# Nanobody replacements against a Tuberaceae ankyrin

Target, an ankyrin from Tuberaceae (possibly one domain): MGRIGALKILLERPDIDVNVENQKQESPLQHLLGKGDEATLRALLQDKRVDVNRPSKNGRAPIHEAIRRNRTIILGMLMEDSRINVNSVGHGGWAPLHLAIRMRNDKAFHMALEHPDINVNAQDESGQTPLHFAVRWEVAHMLVALVKRRDVKFDLTNIFGRTAFKYAVESGQVELAQLFPPDAGRV

Starting nanobody, numbered sequentially: QVQLVESGGGLVQAGGSLRLSCAASGRTFLIHEMGWFRQAPGKERDIVAAILVPTGSTYYADSVKGRFTISRDNAKNTVYLQMNSLKPEDTAVYYCNADYDDLDDYSSLSSWGQGTQVTVSS

Predicted complex (target, then binder):
């Protein structure tokens, strides 16, 4: 009778708060995510009362923590859950794609990019898109993946007035600039 | 973190000049781009000019091209906005922003100053 058995008994109660925070201000979901306890977290996600988007005390949603901690299997469980907001923003206005690119997390990046509801054009607090991030952090293979998306927008500018292409050129990133299509964001 | 202190604002007649300064302190080695923004009452904050630290490449909004010049003193981590041929429509609070690399905690990429008032009278 492990942690899962005790959890199942507790979840049989209709009047409990399944999102109650511990002493570290972690919901049960956030706690299990931090531990990497995949089996118990899978059991918890079966309960419809669970808030799969509830931020931690640091303001980071479960999807961000899964990316940050490189919890790939847990990230997959969250991404498949119909309740998930795959476009949740965290500190600095970062969406999951921003964080995956900043951390060079290939699995998280592709899992997010392939999700049907993903916003590939999310802008952080400085107006930067995933394209800007791929250039800024010099992640050529992620840039290539982004420019192939039919829904990617090349004309979005950060708060300094630069498209991702202009940013690549003006920051001296010639090799990355060459990965953009001919008409993409050259204004 | 990076702290920004603006100075140089004030009241000036149309056609006059002002020079704004934005001094950066703290973890200034993280600064990647700095810029000047302005906000008139009841309006959105708009980009005025920006400078990329590594290359010195500049950006200007169309409304200020030819009249304003952004520059940077690398040794002092200070950015200047030379504003010439000032017009009443340049009246606004001017803010400095620094965009920087967050190497440690994946949290914030920018800092704002508190702003300095520029008033251009007819």
């Amino acid at each position: 009778m492990g942690r899962i058995g005790a959890l199942k008994i507790l979840l049989e109660r209709p009047d409990i708060d399944v999102n109650v925070e511990n002493q570290k201000q972690e919901s049960p979901l956030q706690h299990l995510l931090g531990k990497g306890d995949e089996a118990t977290l899978r059991a918890l996600l079966q309960d419809k009362r669970v808030d799969v988007n509830r931020p931690s005390k640091n303001g980071r949603a479960p999807i961000h923590e899964a990316i940050r901690r490189n919890r790939t299997i847990i990230l997959g469980m969250l991404m498949e859950d119909s309740r998930i907001n795959v476009n949740s923003v965290g500190h600095g206005g970062w969406a999951p794609l921003h964080l995956a690119i900043r951390m060079r997390n290939d699995k998280a990046f592709h899992m997010a990019l392939e999700h049907p509801d993903i916003n590939v054009n999310a802008q952080d607090e400085s107006g930067q898109t995933p394209l800007h991030f791929a250039v800024r952090w010099e992640v050529a293979h992620m840039l290539v993946a982004l420019v192939k998306r039919r829904d990617v927008k090349f004309d979005l500018t950060n708060i300094f007035g630069r498209t991702a292409f202009k940013y690549a050129v003006e920051s001296g990133q010639v090799e990355l600039a060459q990965l953009f299509p001919p008409d993409a964001g050259r204004v | 973190q990076v702290q920004l202190v603006e100075s140089g604002g004030g009241l000036v007649q149309a056609g006059g000049s002002l020079r704004l300064s934005c001094a950066a302190s703290g973890r200034t080695f993280l600064i990647h781009e700095m810029g000047w923004f302005r906000q008139a009452p009841g309006k959105e904050r708009d980009i005025v000019a920006a400078i990329l630290v590594p290359t010195g490449s500049t950006y200007y909004a169309d409304s200020v091209k030819g009249r304003f010049t952004i520059s940077r003193d690398n040794a002092k981590n200070t950015v200047y906005l030379q504003m010439n041929s000032l017009k009443p429509e340049d009246t606004a609070v001017y803010y400095c922003n620094a965009d920087y690399d967050d190497l440690d905690d994946y949290s914030s990429l920018s800092s704002w100053g508190q702003g300095t008032q520029v008033t251009v009278s007819s």

All structures and changes in binding here are predictions, not measurements.

## Tyrosine in place of His32, valine in place of Ser107

How does the nanobody respond to greasier side chains in CDR1 and CDR3?

The pair is computed to be favorable, and becomes the parent for the next step. Tyr32 gives up histidine's hydrogen bond to target Tyr167 but packs against both that ring and Arg136. Val107 keeps touching target His91 and adds Trp94. Either may help by covering aromatic surface.

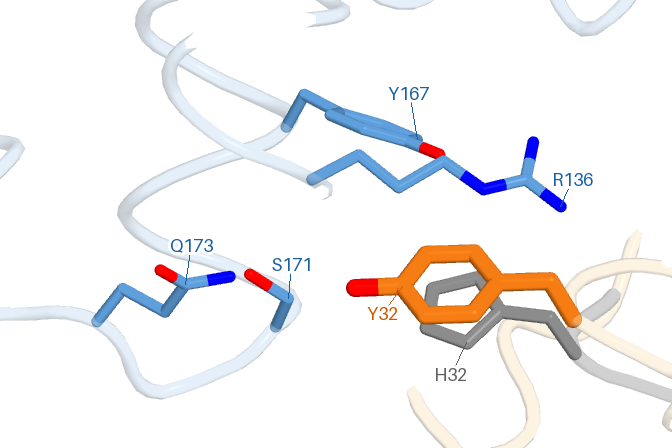
Tyrosine (orange) in place of His32 (gray), near target Arg136 and Tyr167 (blue). Throughout, dashed lines are the polar contacts of just the one model drawn; only those that persist from model to model count as bonds in the text.

## Glycine in place of Asp101, alanine in place of Ser108

What follows from trimming these CDR3 side chains?

The change is computed to be strongly unfavorable, so the parent stays. Gly101 loses the salt bridge to target Arg136 and most contact with Trp137, while Ala108 leaves target Trp94. Glycine may also loosen the loop.

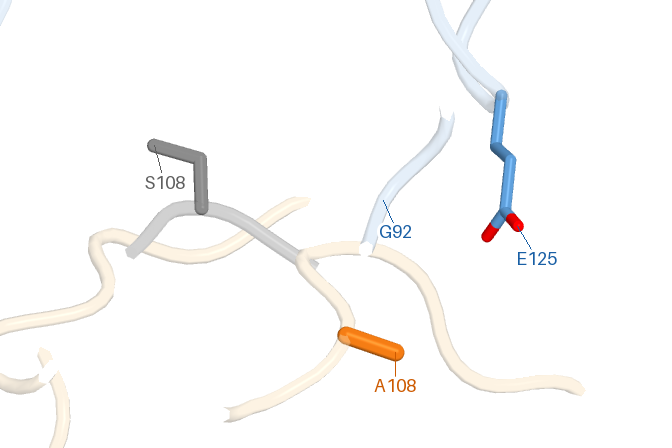
Alanine in place of Ser108 near target Gly92 and Glu125, with the parent overlaid on the new pose.

## Tyrosine in place of Glu33, phenylalanine in place of Ser57

Do aromatic rings suit these CDR1 and CDR2 positions?

Together they are computed to be very unfavorable. No reliable pose emerges. In the parent, Glu33 forms a salt bridge with target Arg162, whose hydrogen bond to the Ser57 backbone adds a further link. Lost charge or crowding could be responsible.

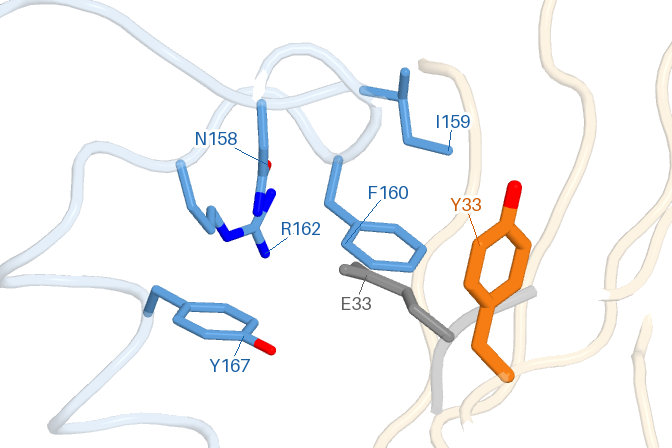
Tyrosine in place of Glu33, near target Phe160 and Arg162.

## Arginine in place of Tyr100, threonine in place of Ser110

How does CDR3 take a positive charge and an extra methyl group?

The computed effect is sharply unfavorable, leaving the pose uncertain. The parent's Tyr100 only grazes target Arg136, and its Ser110 backbone hydrogen-bonds to target Glu125. Arginine might repel Arg136, though no contacts establish this.

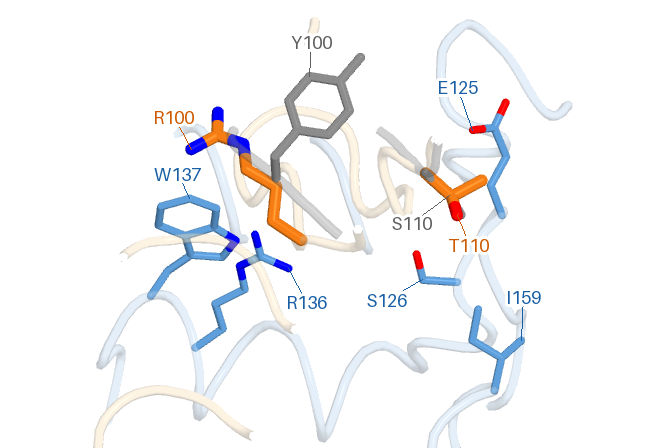
Threonine in place of Ser110 and arginine in place of Tyr100, overlaid on the parent's pose near target Glu125 and Arg136.

## Alanine in place of Ser57, threonine in place of Ser108

What do modest replacements of these serines do?

They are computed to be roughly neutral, and neither is kept. Ala57 preserves the packing on target Glu170 and the bond to Arg162, which needs only the nanobody's backbone. Thr108 adds a hydrogen bond to target Trp94, without net gain for the pair.

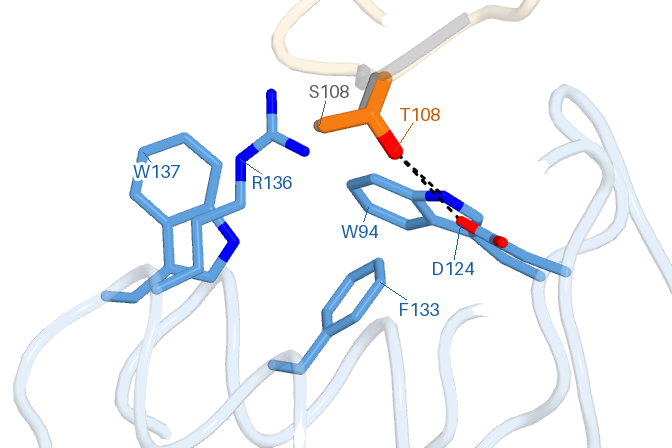
Threonine in place of Ser108, near target Trp94 and Asp124.

## Tryptophan in place of Leu52, leucine in place of Tyr100

What if CDR2 gains a ring while CDR3 loses one?

This step is computed to be highly unfavorable. The complex cannot be placed with confidence. The parent's Leu52 rests against target Arg162, Glu170 and Ser171, where tryptophan may be too bulky. Tyr100, despite its faint contact, could also support its loop.

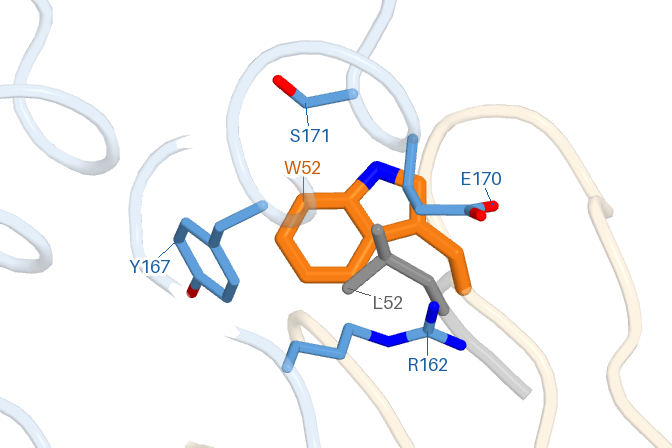
Tryptophan in place of Leu52, near target Arg162, Glu170 and Ser171.

## Glycine in place of Asp99, glutamate in place of Tyr106

Does it matter where CDR3 carries this negative charge?

Computed binding is essentially unchanged, and the parent stands. Gly99 forfeits the salt bridge to target Arg136 and hydrogen bonds to Ser126 and Gln128. However, nanobody Tyr32 now bonds to target Ser126, and nanobody Ser108 to target Arg136, perhaps compensating. Glu106, like the tyrosine, stays peripheral.

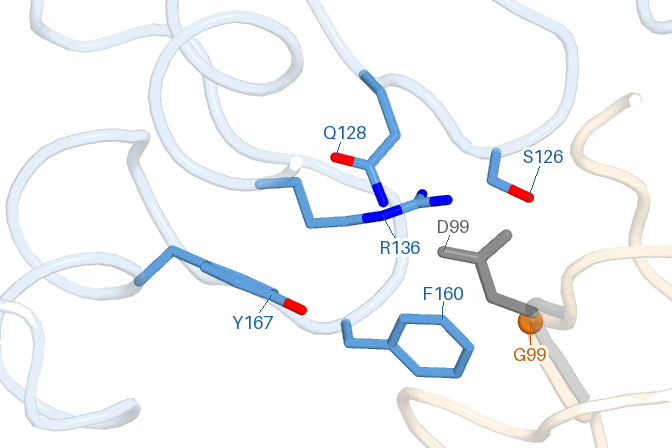
Glycine in place of Asp99, near target Ser126, Gln128 and Arg136.

## Aspartate in place of Glu33, leucine in place of Val107

What comes of conservative replacements in CDR1 and CDR3?

These are computed to be strongly unfavorable. No dependable pose is found. Aspartate may fall short of glutamate's partner, target Arg162, or leucine may fit poorly where valine meets target His91 and Trp94.

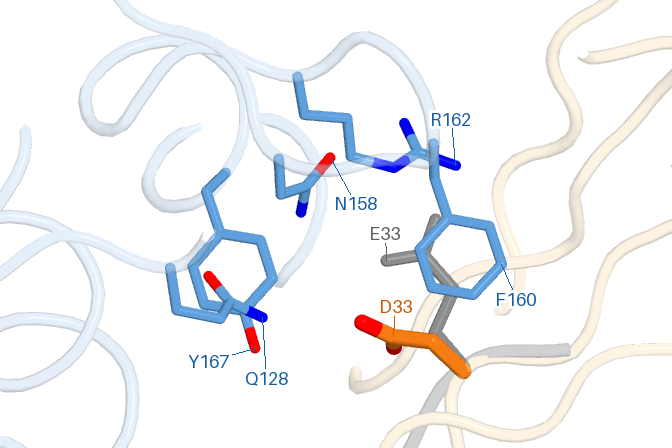
Aspartate in place of Glu33, overlaid on the parent's pose near target Phe160 and Arg162.

## Glutamate in place of Asp101, leucine in place of Tyr106

How does CDR3 fare with a longer acid and one ring fewer?

The combination is computed to be favorable and becomes the parent. Glu101 moves its salt bridge from target Arg136 to Arg102 while still packing on Trp137. Leu106 remains marginal. Nanobody Asp99 still pairs with target Arg136, so engaging both arginines may explain the gain, although neither replacement is tested alone.

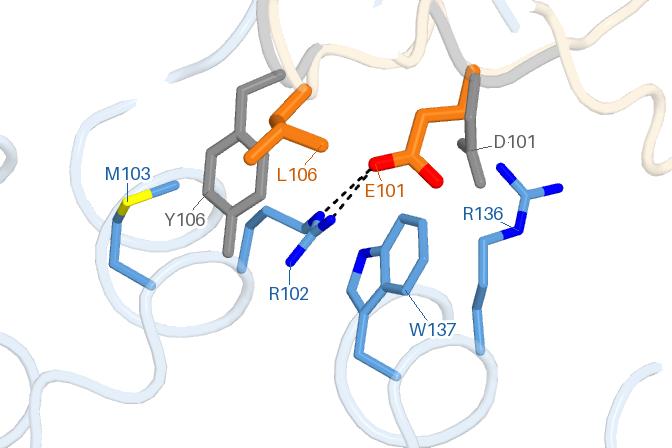
Glutamate in place of Asp101 and leucine in place of Tyr106, near target Arg102, Arg136 and Trp137.

## Leucine in place of Asn97, glutamine in place of Asp99

What happens when the start of CDR3 becomes less polar?

The result is computed to be very unfavorable. Leu97 adds target Ile159 to its contact with Phe160. Gln99 leaves that ring and trades the salt bridge to target Arg136 for a hydrogen bond. Since glycine was tolerated at 99, lost charge alone seems insufficient. Broken backbone bonds from nanobody Ser108 and Ser110 suggest a shifted loop.

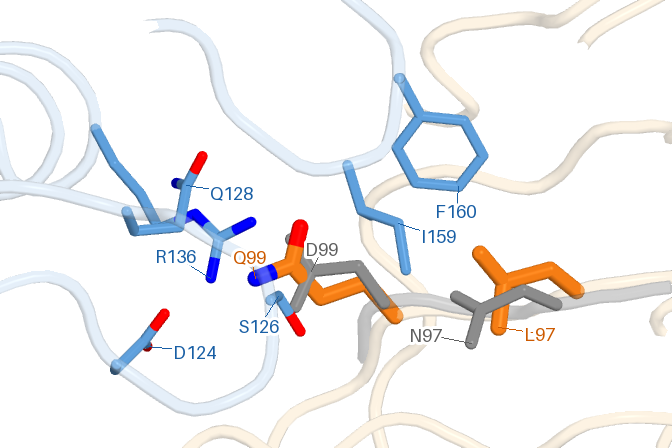
Glutamine in place of Asp99 and leucine in place of Asn97, near target Arg136, Ile159 and Phe160.

## Phenylalanine in place of Tyr32, threonine in place of Ser108

What if CDR1 sheds a hydroxyl as CDR3 gains a methyl?

This is computed to be favorable, and both replacements pass into the parent. Phe32 retains the packing on target Arg136 and Trp137. Thr108 hydrogen-bonds to target Trp94 and Asp124 and extends its packing to Trp137. Threonine appeared earlier in a neutral pair, so any benefit may depend on its surroundings.

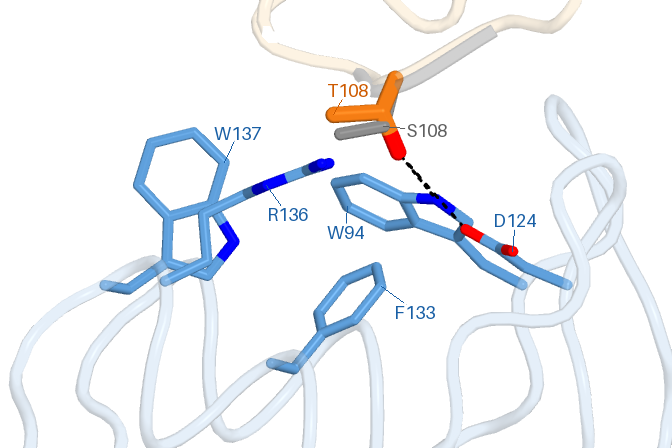
Threonine in place of Ser108, near target Trp94, Asp124 and Trp137.

## Tyrosine in place of Phe32, tyrosine in place of Thr108

How do tyrosines serve at these same nanobody positions?

They are computed to be heavily unfavorable. Position 32 keeps its contacts. Tyr108 bonds to target Gln128 and Arg136 instead of Trp94 and Asp124, and nanobody Asn97 leaves target Phe160. The larger ring may displace neighboring residues.

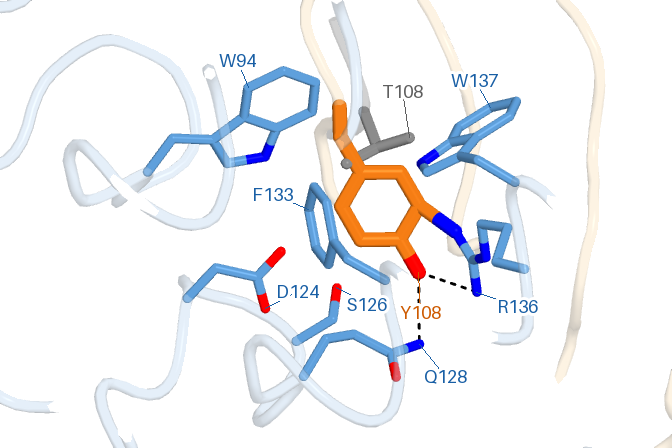
Tyrosine in place of Thr108, near target Trp94, Gln128 and Arg136.

## Alanine in place of Leu52, asparagine in place of Leu109

What is the effect of giving up these CDR2 and CDR3 leucines?

The computed change is strongly unfavorable. Ala52 loses close packing against target Tyr167, Glu170 and Ser171. Asn109 swaps packing on target His91 for a hydrogen bond, while nanobody Thr108 and Ser110 lose their hydrogen bonds. Both leucines plausibly help seat their loops.

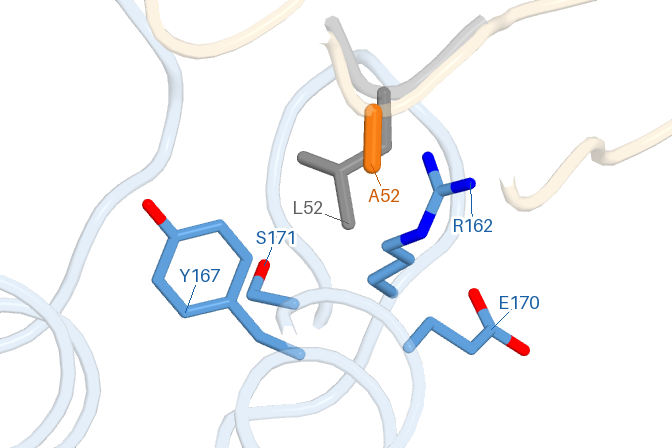
Alanine in place of Leu52, near target Tyr167, Glu170 and Ser171.

## Tryptophan in place of Leu52, leucine in place of Asp105

How does added hydrophobic bulk in CDR2 and CDR3 fare?

It is computed to be very unfavorable. Trp52 touches target Tyr167 and Ser171 but loses Glu170, and the nanobody's Ser57 backbone releases target Arg162, suggesting crowding. Leu105 finds no lasting partner, where aspartate only brushed target His91.

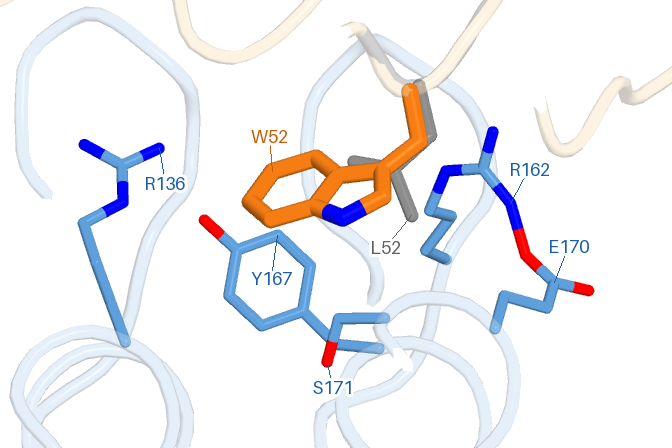
Tryptophan in place of Leu52, near target Arg162, Tyr167 and Ser171.

## Tyrosine in place of Glu101, isoleucine in place of Thr108

What do greasier CDR3 residues do beside the target's tryptophans?

Their computed effect is sharply unfavorable, with no trustworthy pose. Tyrosine cannot make glutamate's salt bridge to target Arg102, and isoleucine lacks threonine's hydroxyl for bonding near target Trp94 and Asp124. Either loss could matter.

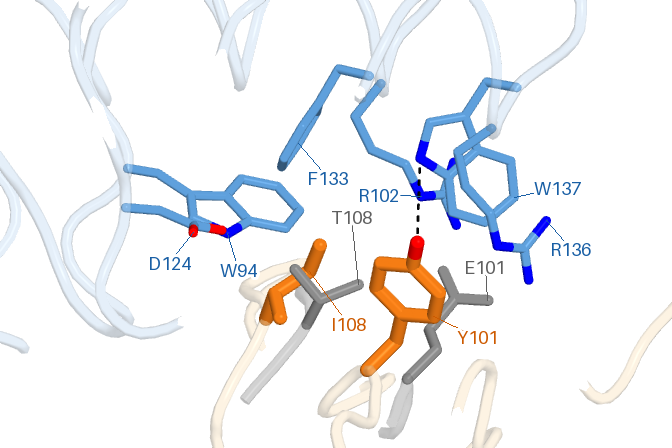
Isoleucine in place of Thr108 and tyrosine in place of Glu101, near target Trp94, Arg102 and Asp124.

## Aspartate in place of Glu33, tyrosine in place of Asn97

How does a shorter CDR1 acid combine with a CDR3 ring?

The pair is computed to be highly unfavorable. Asp33 abandons target Arg162 and Asn158 for Arg136 and Tyr167. Tyr97 gains target Ser126 and Ile159, but nanobody Leu52 and Ser57 lose contacts. The new interactions seem to come at the expense of CDR2's fit.

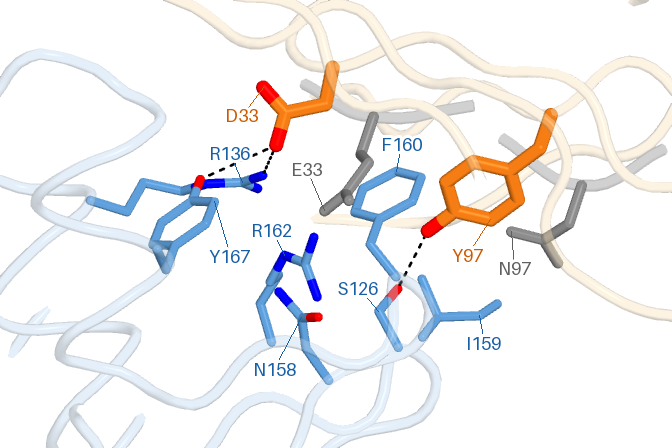
Aspartate in place of Glu33 and tyrosine in place of Asn97, near target Arg136, Phe160 and Arg162.

## What this target wants

The best design carries Phe32, Glu101, Leu106, Val107 and Thr108. Its modelled interface is confident, and it is computed to be far more favorable than the start.

Final nanobody: QVQLVESGGGLVQAGGSLRLSCAASGRTFLIFEMGWFRQAPGKERDIVAAILVPTGSTYYADSVKGRFTISRDNAKNTVYLQMNSLKPEDTAVYYCNADYEDLDDLVTLSSWGQGTQVTVSS

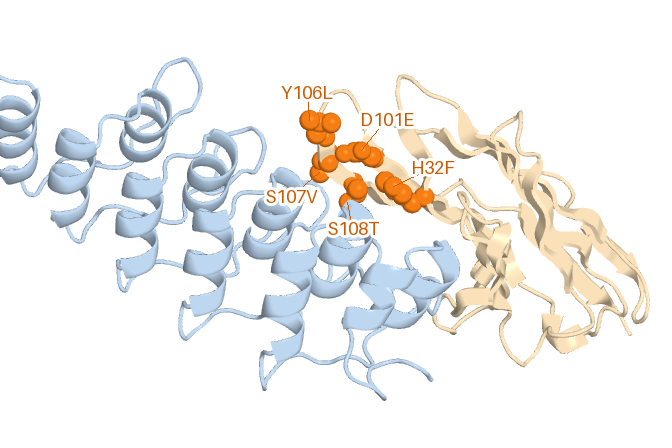
The final complex, with the target pale blue, the nanobody pale orange and replaced side chains as orange spheres.

The predictions favor long acids at nanobody positions 33 and 101, facing target Arg162 and Arg102. They favor an aromatic ring at 32 against target Arg136 and Trp137, and leucine at 52 against target Tyr167, Glu170 and Ser171. Nanobody Val107, Thr108 and Leu109 cover target His91 and Trp94, with threonine adding hydrogen bonds. Nanobody Phe37, Ile47 and Ala50, never varied, surround target Phe160. Position 106 appears tolerant, and the Asp99 salt bridge can be compensated.

The predictions disfavor replacing Glu33, removing the acid at 101, resizing Leu52, or putting large side chains at 57, 97 or 108. Because replacements came in pairs, each single-position preference remains an inference.